# Substitutions in a minibinder against tRNA-specific adenosine deaminase

A leucine in a surface loop, with a tyrosine beside it, marks the site studied here on tRNA-specific adenosine deaminase from Pseudomonadota. A 65-residue minibinder lays two helices across this loop and the neighbouring strands. All structures and outcomes are computed rather than measured, with each substitution judged from a predicted interface.

Target sequence: MEEALSLAQAAADAGEVPVGAVITDGQGRLLAARRNEMRKLNDATAHAELLAIRDAMAASGRDRLEQCDLYVTLEPCTMCAGAIAHARLRRVYYAAEDVKGGAVDNGVRFFHQPSCNHKVEAMGGLYQVRAEKLLKEFFATKR

Starting binder: DKEAERIRERLLRRLYKVLREKAKKTESPEIYDKLEKAFSRLISLFNKKASEEEFEKLEEEIKKI

Backbone model:
Amino acid sequence: MEEALSLAQAAADAGEVPVGAVITDGQGRLLAARRNEMRKLNDATAHAELLAIRDAMAASGRDRLEQCDLYVTLEPCTMCAGAIAHARLRRVYYAAEDVKGGAVDNGVRFFHQPSCNHKVEAMGGLYQVRAEKLLKEFFATKR
Amino acid sequence: DKEAERIRERLLRRLYKVLREKAKKTESPEIYDKLEKAFSRLISLFNKKASEEEFEKLEEEIKKI
Repeated sequence: MEEALSLAQAAADAGEVPVGAVITDGQGRLLAARRNEMRKLNDATAHAELLAIRDAMAASGRDRLEQCDLYVTLEPCTMCAGAIAHARLRRVYYAAEDVKGGAVDNGVRFFHQPSCNHKVEAMGGLYQVRAEKLLKEFFATKR
Repeated sequence: DKEAERIRERLLRRLYKVLREKAKKTESPEIYDKLEKAFSRLISLFNKKASEEEFEKLEEEIKKI
């Protein structure tokens, strides 16, 4: 999670939404580390989670990330929750809850929907204070 | 084996829940730091397939936070 928080800070410093994501294999080895790049890539789908998933598959030569874990600084939205399920990730650790845009423990709770054909275990809330501070500071300057 | 992995996953979920509940009950930066270090330790134990005893030692440390 520390690496994901550092990437979120780097995204904020670059004027991006301050979200960072890291994917590790079943032994805890780093497979991918990305941050939000929506503005840099002119791509509304360039979320940290999606970019990290793509990088991890490219690095491993696999089209599934079974037994791998995702660490992300903000609760995944519906799009990224779908990508996480398609990639067959084992667990997602997220830092801050997103009451408005999150889709894991808030909103649609995507991993519990009938259309989700892979059981992803989600664990959030532990790093919430640090992640929320970063988000609040970023959005306060973006008014 | 498969049964040992199930036990480690159960311990991971249980200890994470304890850490999360303690984080909700405090506003102390010092306690947050201890909980975050304990989480890093928990993940390390899980990834190296540590013994049940090592998880139990960590649980006792967490309870003291």

At the start, binder Y16, L19 and F39 gather around that leucine, target L126. Binder R13 forms a salt bridge with target E121, and binder E36 with target R130. Each mutant is made from the best design so far, the incumbent, and compared with it.

## I43T

Is I43T an upgrade over the starting design? No, it is predicted to be a sideways move. In helix 2, binder I43 rests against target Y93, while the smaller, more polar threonine only grazes target Y71 and Y93. Binder N47 gains contact with target G26 and a hydrogen bond to target R90, but binder L19 loses target L126. These shifts may cancel, and the starting design stays.

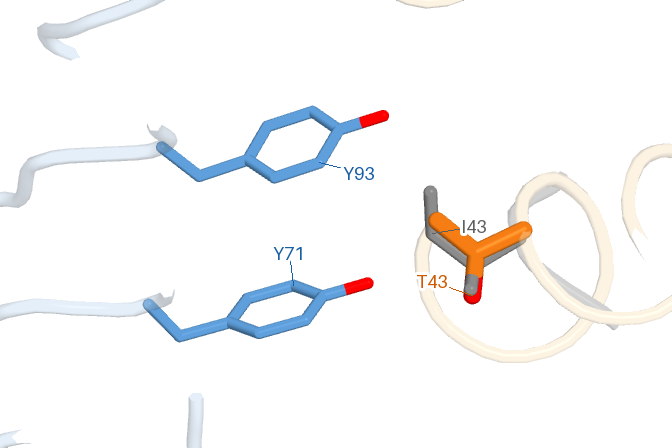
I43T beside target Y71 and Y93, with the old side chain gray, the new one orange and target residues blue. Here and below, any dashes link polar atoms that lie close in one sampled model; the discussion ignores those that don't recur across predictions.

## E5Y

After E5Y, how well does the binder bind? About as well as before, by prediction. This helix 1 position lies at the fringe, where glutamate brushes target Q67 and tyrosine only skims target Q67, R90 and R91. The ring apparently finds no surface to settle on. Nearby contacts shift, and the substitution is not kept.

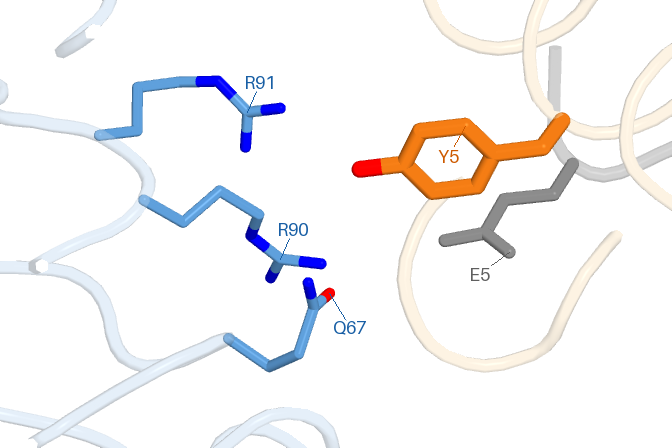
E5Y near target Q67, R90 and R91.

## I43T+N47Y

Does I43T+N47Y leave binding unchanged? No, predicted binding goes up. In helix 2, binder N47 contacts target Q27. Tyrosine keeps that contact, adds target G28 and hydrogen bonds to target T24, D69 and Y71. Binder E9 also gains a salt bridge with target R91.

Since I43T alone makes little difference, the gain probably comes from N47Y, whose long, rigid side chain carries a hydroxyl to polar groups that asparagine does not reach. Both substitutions enter the new incumbent.

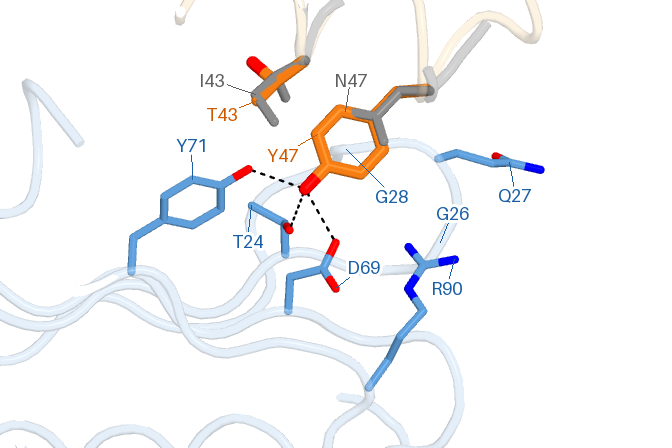
I43T+N47Y with target T24, G26, Q27, G28, D69, Y71 and R90.

## L19I

Would L19I be worth keeping? No, predicted binding declines with it. Both side chains lie against target L126 from helix 1, so the contacts do not explain the loss. Isoleucine branches closer to the backbone and may fit the helix or its neighbours less comfortably. Binder L19 stays.

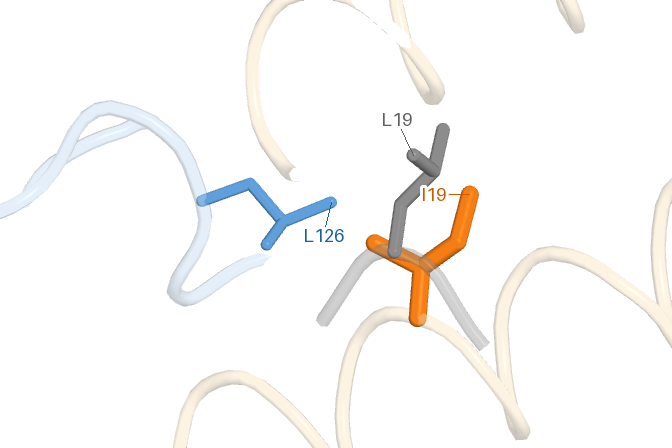
L19I beside target L126.

## Y16W+E36L

Does Y16W+E36L strengthen or weaken the complex? It greatly weakens it in the prediction, which no longer places the binder reliably. In the incumbent, binder Y16 in helix 1 covers target Y93, M123, G124 and L126, while binder E36 in helix 2 pairs with target R130. Tryptophan may be too bulky, and leucine cannot form a salt bridge. Either could be responsible, and neither is kept.

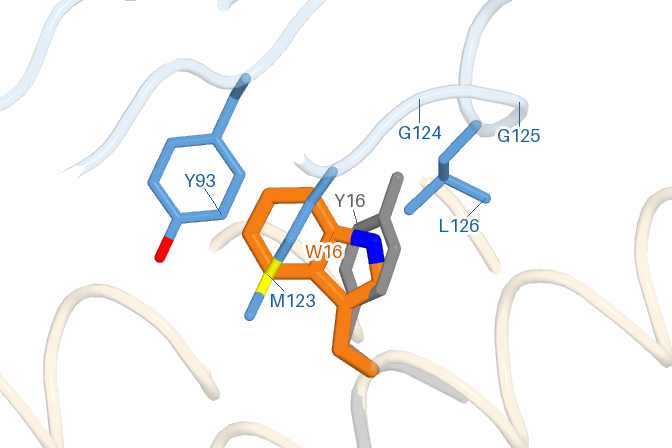
Y16W laid onto the earlier design's pose, with target Y93, M123, G124, G125 and L126.

## E9Y+Y16S+A23L

Does E9Y+Y16S+A23L disrupt association with the target? Yes, modelled association is severely disrupted, and no dependable arrangement emerges. All three positions lie in helix 1. Binder E9 loses the charge that pairs with target R91, binder Y16 loses its ring, and binder A23, at the edge of target L126, gains bulk. Losing the ring is a plausible cause, but the effects cannot be separated. The incumbent stands.

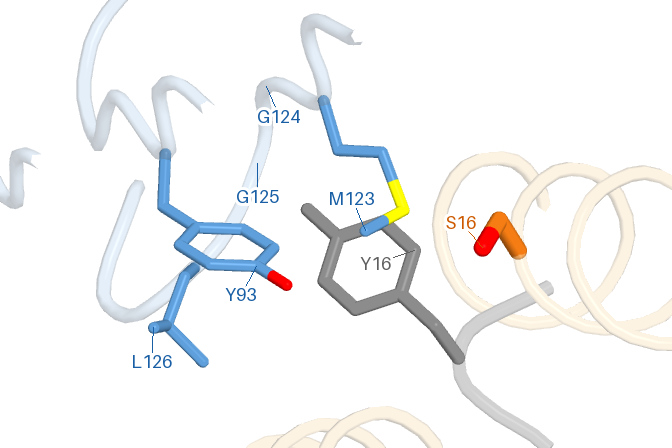
Y16S with target Y93, M123, G124, G125 and L126.

## Y16F+E36Q+Y47L

Is Y16F+E36Q+Y47L an upgrade over the incumbent? No, it is a predicted downgrade, with the binder's placement uncertain. Each substitution removes a polar feature: the hydroxyl linking binder Y16 to the backbone of target M123 and G124, the charge facing target R130, and the hydroxyl reaching target T24, D69 and Y71. This mutant cannot show which loss matters, and it is set aside.

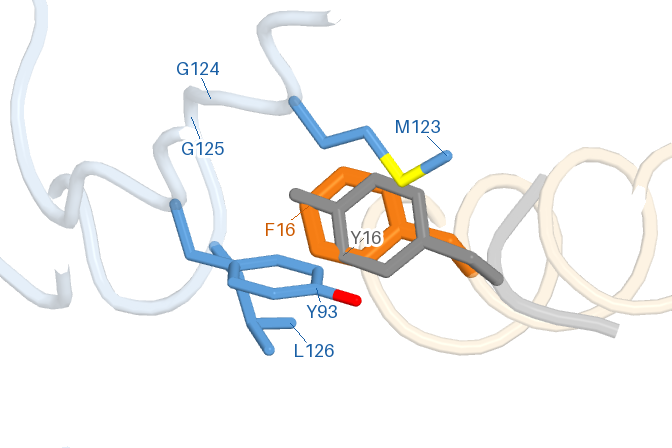
Y16F with target Y93, M123, G124, G125 and L126.

## V18M

After V18M, how well does the binder bind? Probably about as well as before, according to the model. Neither valine nor methionine at this helix 1 position keeps in touch with the target, which may be why the exchange matters little. Binder E36 gains some packing against target R130, but the incumbent remains.

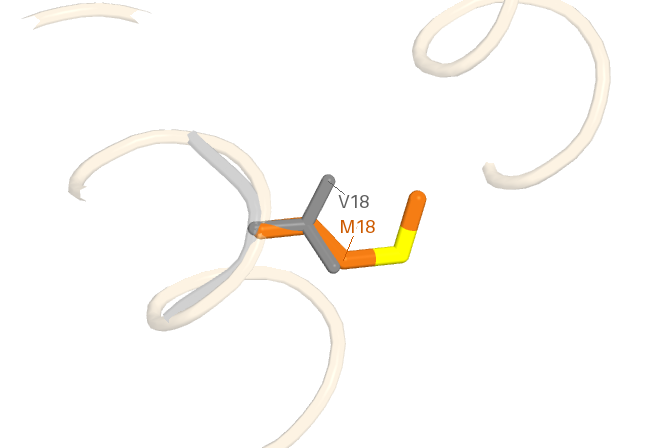
V18M, with no target residue close enough to be drawn.

## Y16F

Does Y16F alone leave binding unchanged? No, computed binding goes up. Phenylalanine gives up the hydrogen bonds to the backbone of target M123 and G124, along with the contact with target Y93, yet its ring still lies against target M123, G124 and L126. A close approach of like charges, binder E9 and target E121, also disappears.

A buried hydroxyl must shed water, and its hydrogen bonds here may not repay that cost. Y16F joins the incumbent. The decline with Y16F+E36Q+Y47L now points to the other two substitutions, or to the combination.

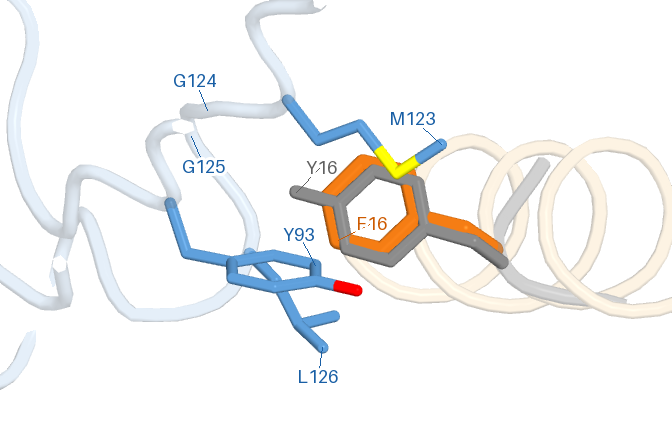
Y16F beside target Y93, M123, G124, G125 and L126.

## A23L+L35F+E36D

Would A23L+L35F+E36D be worth adopting? No, predicted binding declines sharply, and the model cannot settle on a complex. Binder A23 in helix 1 and L35 in helix 2 both graze target L126, so enlarging them may crowd that region. Aspartate keeps the charge of binder E36 but may be too short to reach target R130. The cause is unresolved, and none is kept.

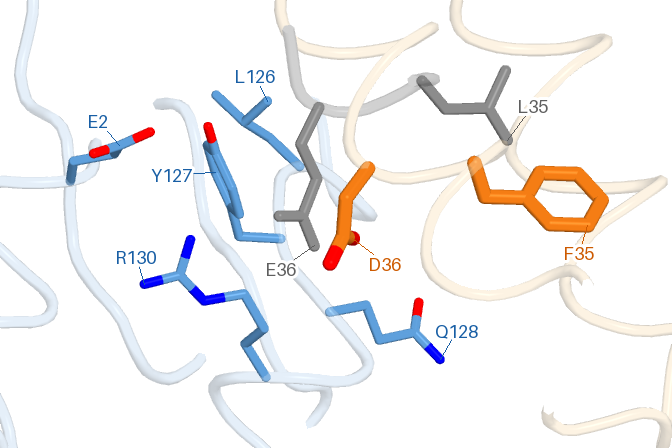
L35F+E36D with target E2, L126, Y127, Q128 and R130.

## L35F

Does L35F alone strengthen or weaken the complex? It weakens the modelled complex. Phenylalanine, like leucine, makes only glancing contact with target L126. Binder Y32 gains packing against target Y127 and hydrogen bonds to the backbone of target Y127 and Q128, so the contacts offer no clear reason for the decline. The larger ring may disturb how the binder's helices fit together. Binder L35 stays.

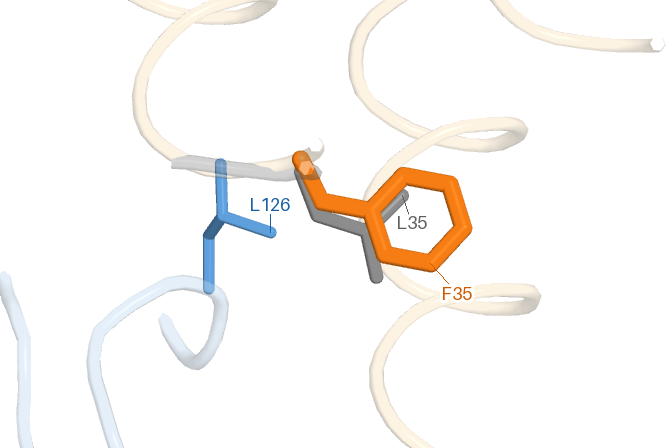
L35F near target L126.

## S40D

Does S40D disrupt association? No, predicted association is essentially unaffected. In helix 2, serine brushes target Y127, and aspartate only brushes target E2 and Y127. The added charge seems too loosely engaged to help or hurt, and the incumbent is unchanged.

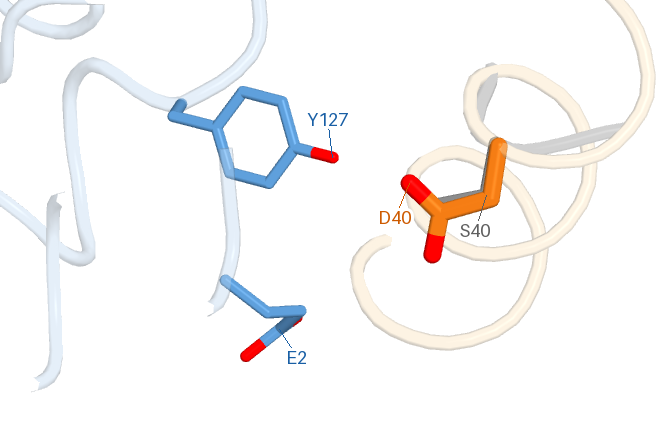
S40D near target E2 and Y127.

## F39L+F46T

Is F39L+F46T an upgrade? No, it is a large predicted downgrade that leaves no trustworthy bound structure. Both rings project from helix 2: binder F39 nestles among target Y71, Y93, L126 and Y127, and binder F46 leans on target R90. Smaller side chains probably leave gaps, though the share of each is unknown. Both phenylalanines stay.

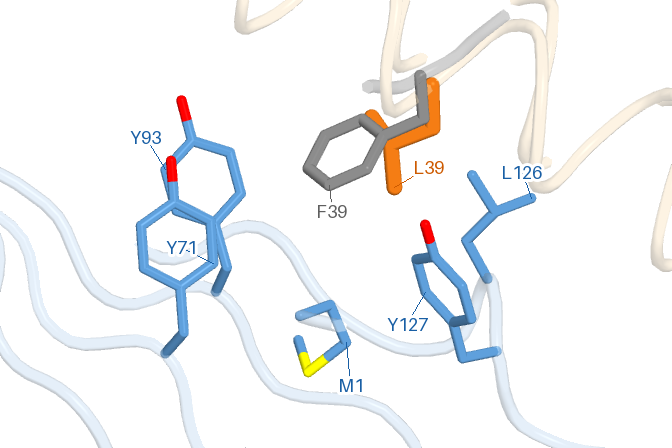
F39L with target M1, Y71, Y93, L126 and Y127.

## Y32Q+K34R+S40D

After Y32Q+K34R+S40D, how well does the binder bind? It is predicted to bind far better than before. Along helix 2, binder Q32 keeps the contact that tyrosine makes with target V129, and position 34 has no lasting target contact with either side chain. Binder D40 now lies against target Y127 and hydrogen bonds to it, despite the like charge of target E2 nearby. Binder F16 also picks up target Y93.

S40D alone changes little, so the gain appears to need at least one of its companions. They may let the helix settle where aspartate can engage, but no single substitution can take the credit. All three enter the incumbent.

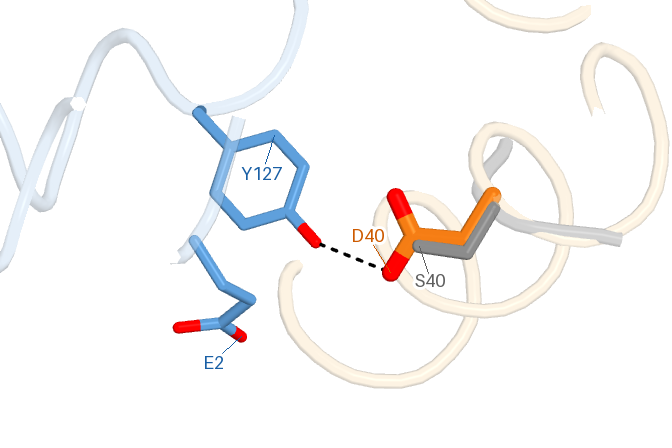
S40D beside target E2 and Y127.

## R13A+E36K+F46Q

Does R13A+E36K+F46Q leave binding unchanged? No, predicted binding falls steeply, and the docking becomes unreliable. In helix 1, alanine removes binder R13's salt bridge with target E121 and its contact with target M123. E36K puts a positive charge where the binder faces target R130, and F46Q takes away the ring beside target R90. Any of these could hurt, and all are dropped.

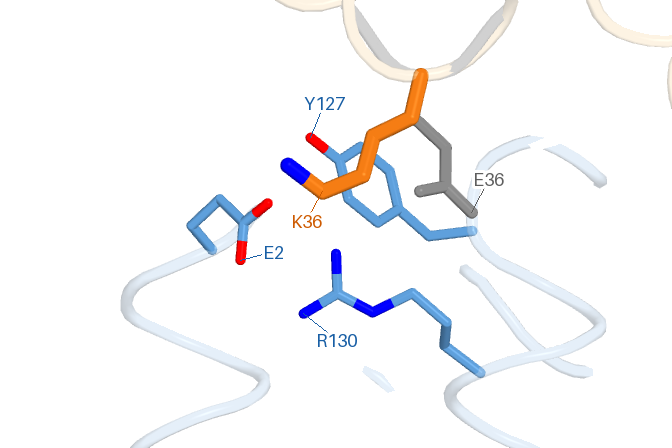
E36K laid onto the earlier design's pose, with target E2, Y127 and R130.

## L19K+E36A

Would L19K+E36A be worth keeping? No, expected binding declines greatly, with no credible placement of the binder. Lysine brings a charge to the hydrophobic contact with target L126, while alanine removes the side chain that meets target Y127 and R130. Both look like poor chemical matches, though neither is tested alone. The incumbent holds.

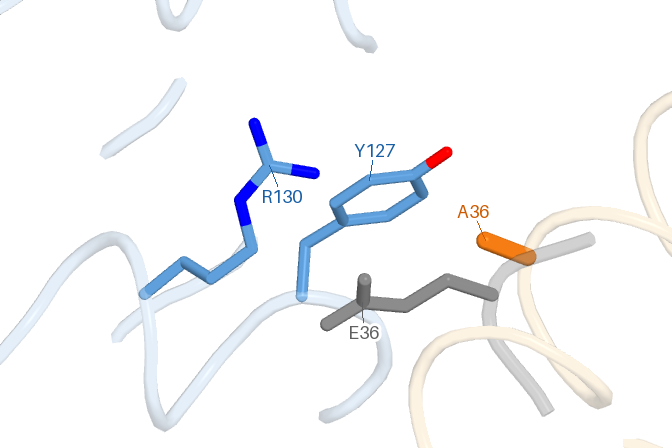
E36A with target Y127 and R130.

## L12M+R20E+E27V

Does L12M+R20E+E27V strengthen or weaken the complex? It greatly weakens the predicted complex. In helix 1, methionine trades binder L12's contact with target R91 for target Y93. Before and after, binder position 20 only skims target G124 and L126, as position 27 in the binder's loop does target V129. Such modest changes do not explain so large a loss, though altered charges within the binder might contribute. None is carried forward.

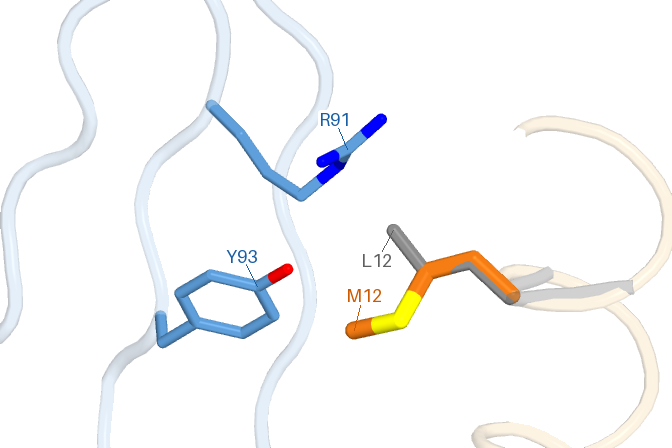
L12M with target R91 and Y93.

## L19F+E27D+D40E

Does L19F+E27D+D40E disrupt association? Yes, computed association is badly disrupted. Binder F19 loses the contact that leucine makes with target L126. The longer binder E40 keeps the hydrogen bond to target Y127 but no longer rests against it, and binder F16 loses target Y93. Binder D27 stays at the margin of target V129. The larger side chains may spoil a close fit, and the mutant is set aside.

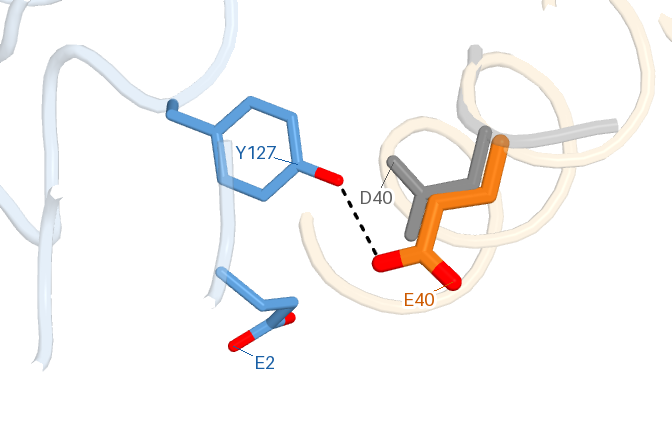
D40E beside target E2 and Y127.

## L19A+Q32E+Y47F

Is L19A+Q32E+Y47F an upgrade over the incumbent? No, the model predicts a large downgrade. Binder A19 still meets target L126, though with a smaller side chain, and binder E32 still meets target V129. Binder F47 lies along target G26, Q27 and G28 but has no hydroxyl for target T24, D69 and Y71. Those lost hydrogen bonds are the most visible change, although the other substitutions may share the blame. The incumbent stays.

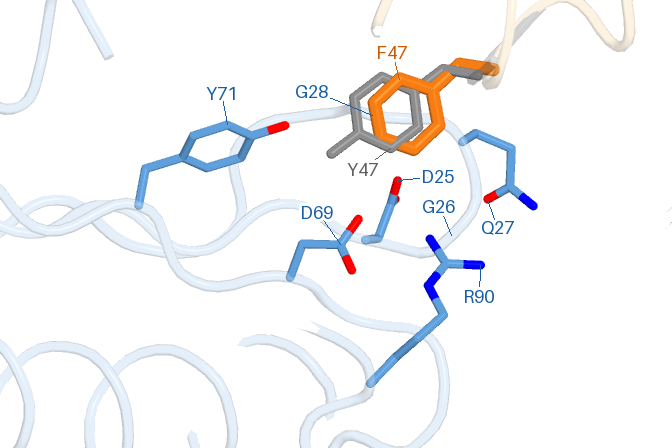
Y47F with target D25, G26, Q27, G28, D69, Y71 and R90.

## The final design and what the target wants

The best design carries Y16F+Y32Q+K34R+S40D+I43T+N47Y and is predicted to bind far better than the start.

Final binder: DKEAERIRERLLRRLFKVLREKAKKTESPEIQDRLEKAFDRLTSLFYKKASEEEFEKLEEEIKKI

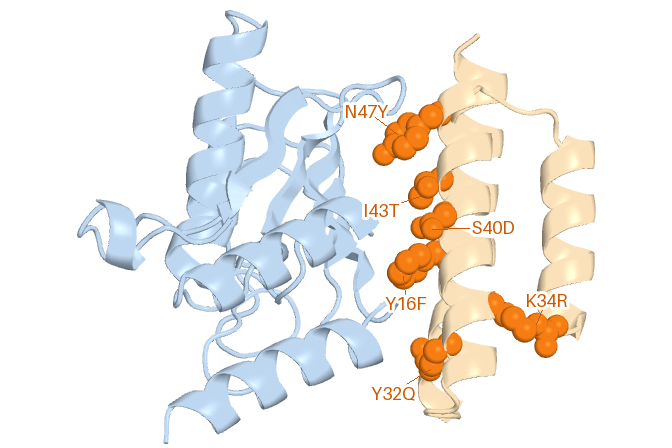
The whole final complex, with the target pale blue, the binder pale orange and the side chains that differ from the start as orange spheres.

The predictions favor a closely fitted hydrophobic group around target L126 and Y93, supplied by binder F16, L19 and F39. Single substitutions give the firmest evidence: phenylalanine does better than tyrosine at binder position 16, and leucine does better than isoleucine at 19 and phenylalanine at 35.

Around this group, they favor polar side chains with suitable reach. Binder Y47 offers a hydroxyl to target T24, D69 and Y71, while binder E9, R13 and E36 pair with target R91, E121 and R130, respectively. Binder L12 and F46 provide nonpolar surfaces for target R91 and R90. Binder D40 engages target Y127, but is favored only in the company of Y32Q+K34R.

The predictions argue against shrinking the binder's rings at 16, 39 and 46, removing the hydroxyl at 47, or replacing L19 or E36. Most of these warnings come from combined substitutions and are less certain for any one position. Even so, every mutant that replaces binder E36 loses a reliable modelled complex, which makes a glutamate facing target R130 a feature to preserve.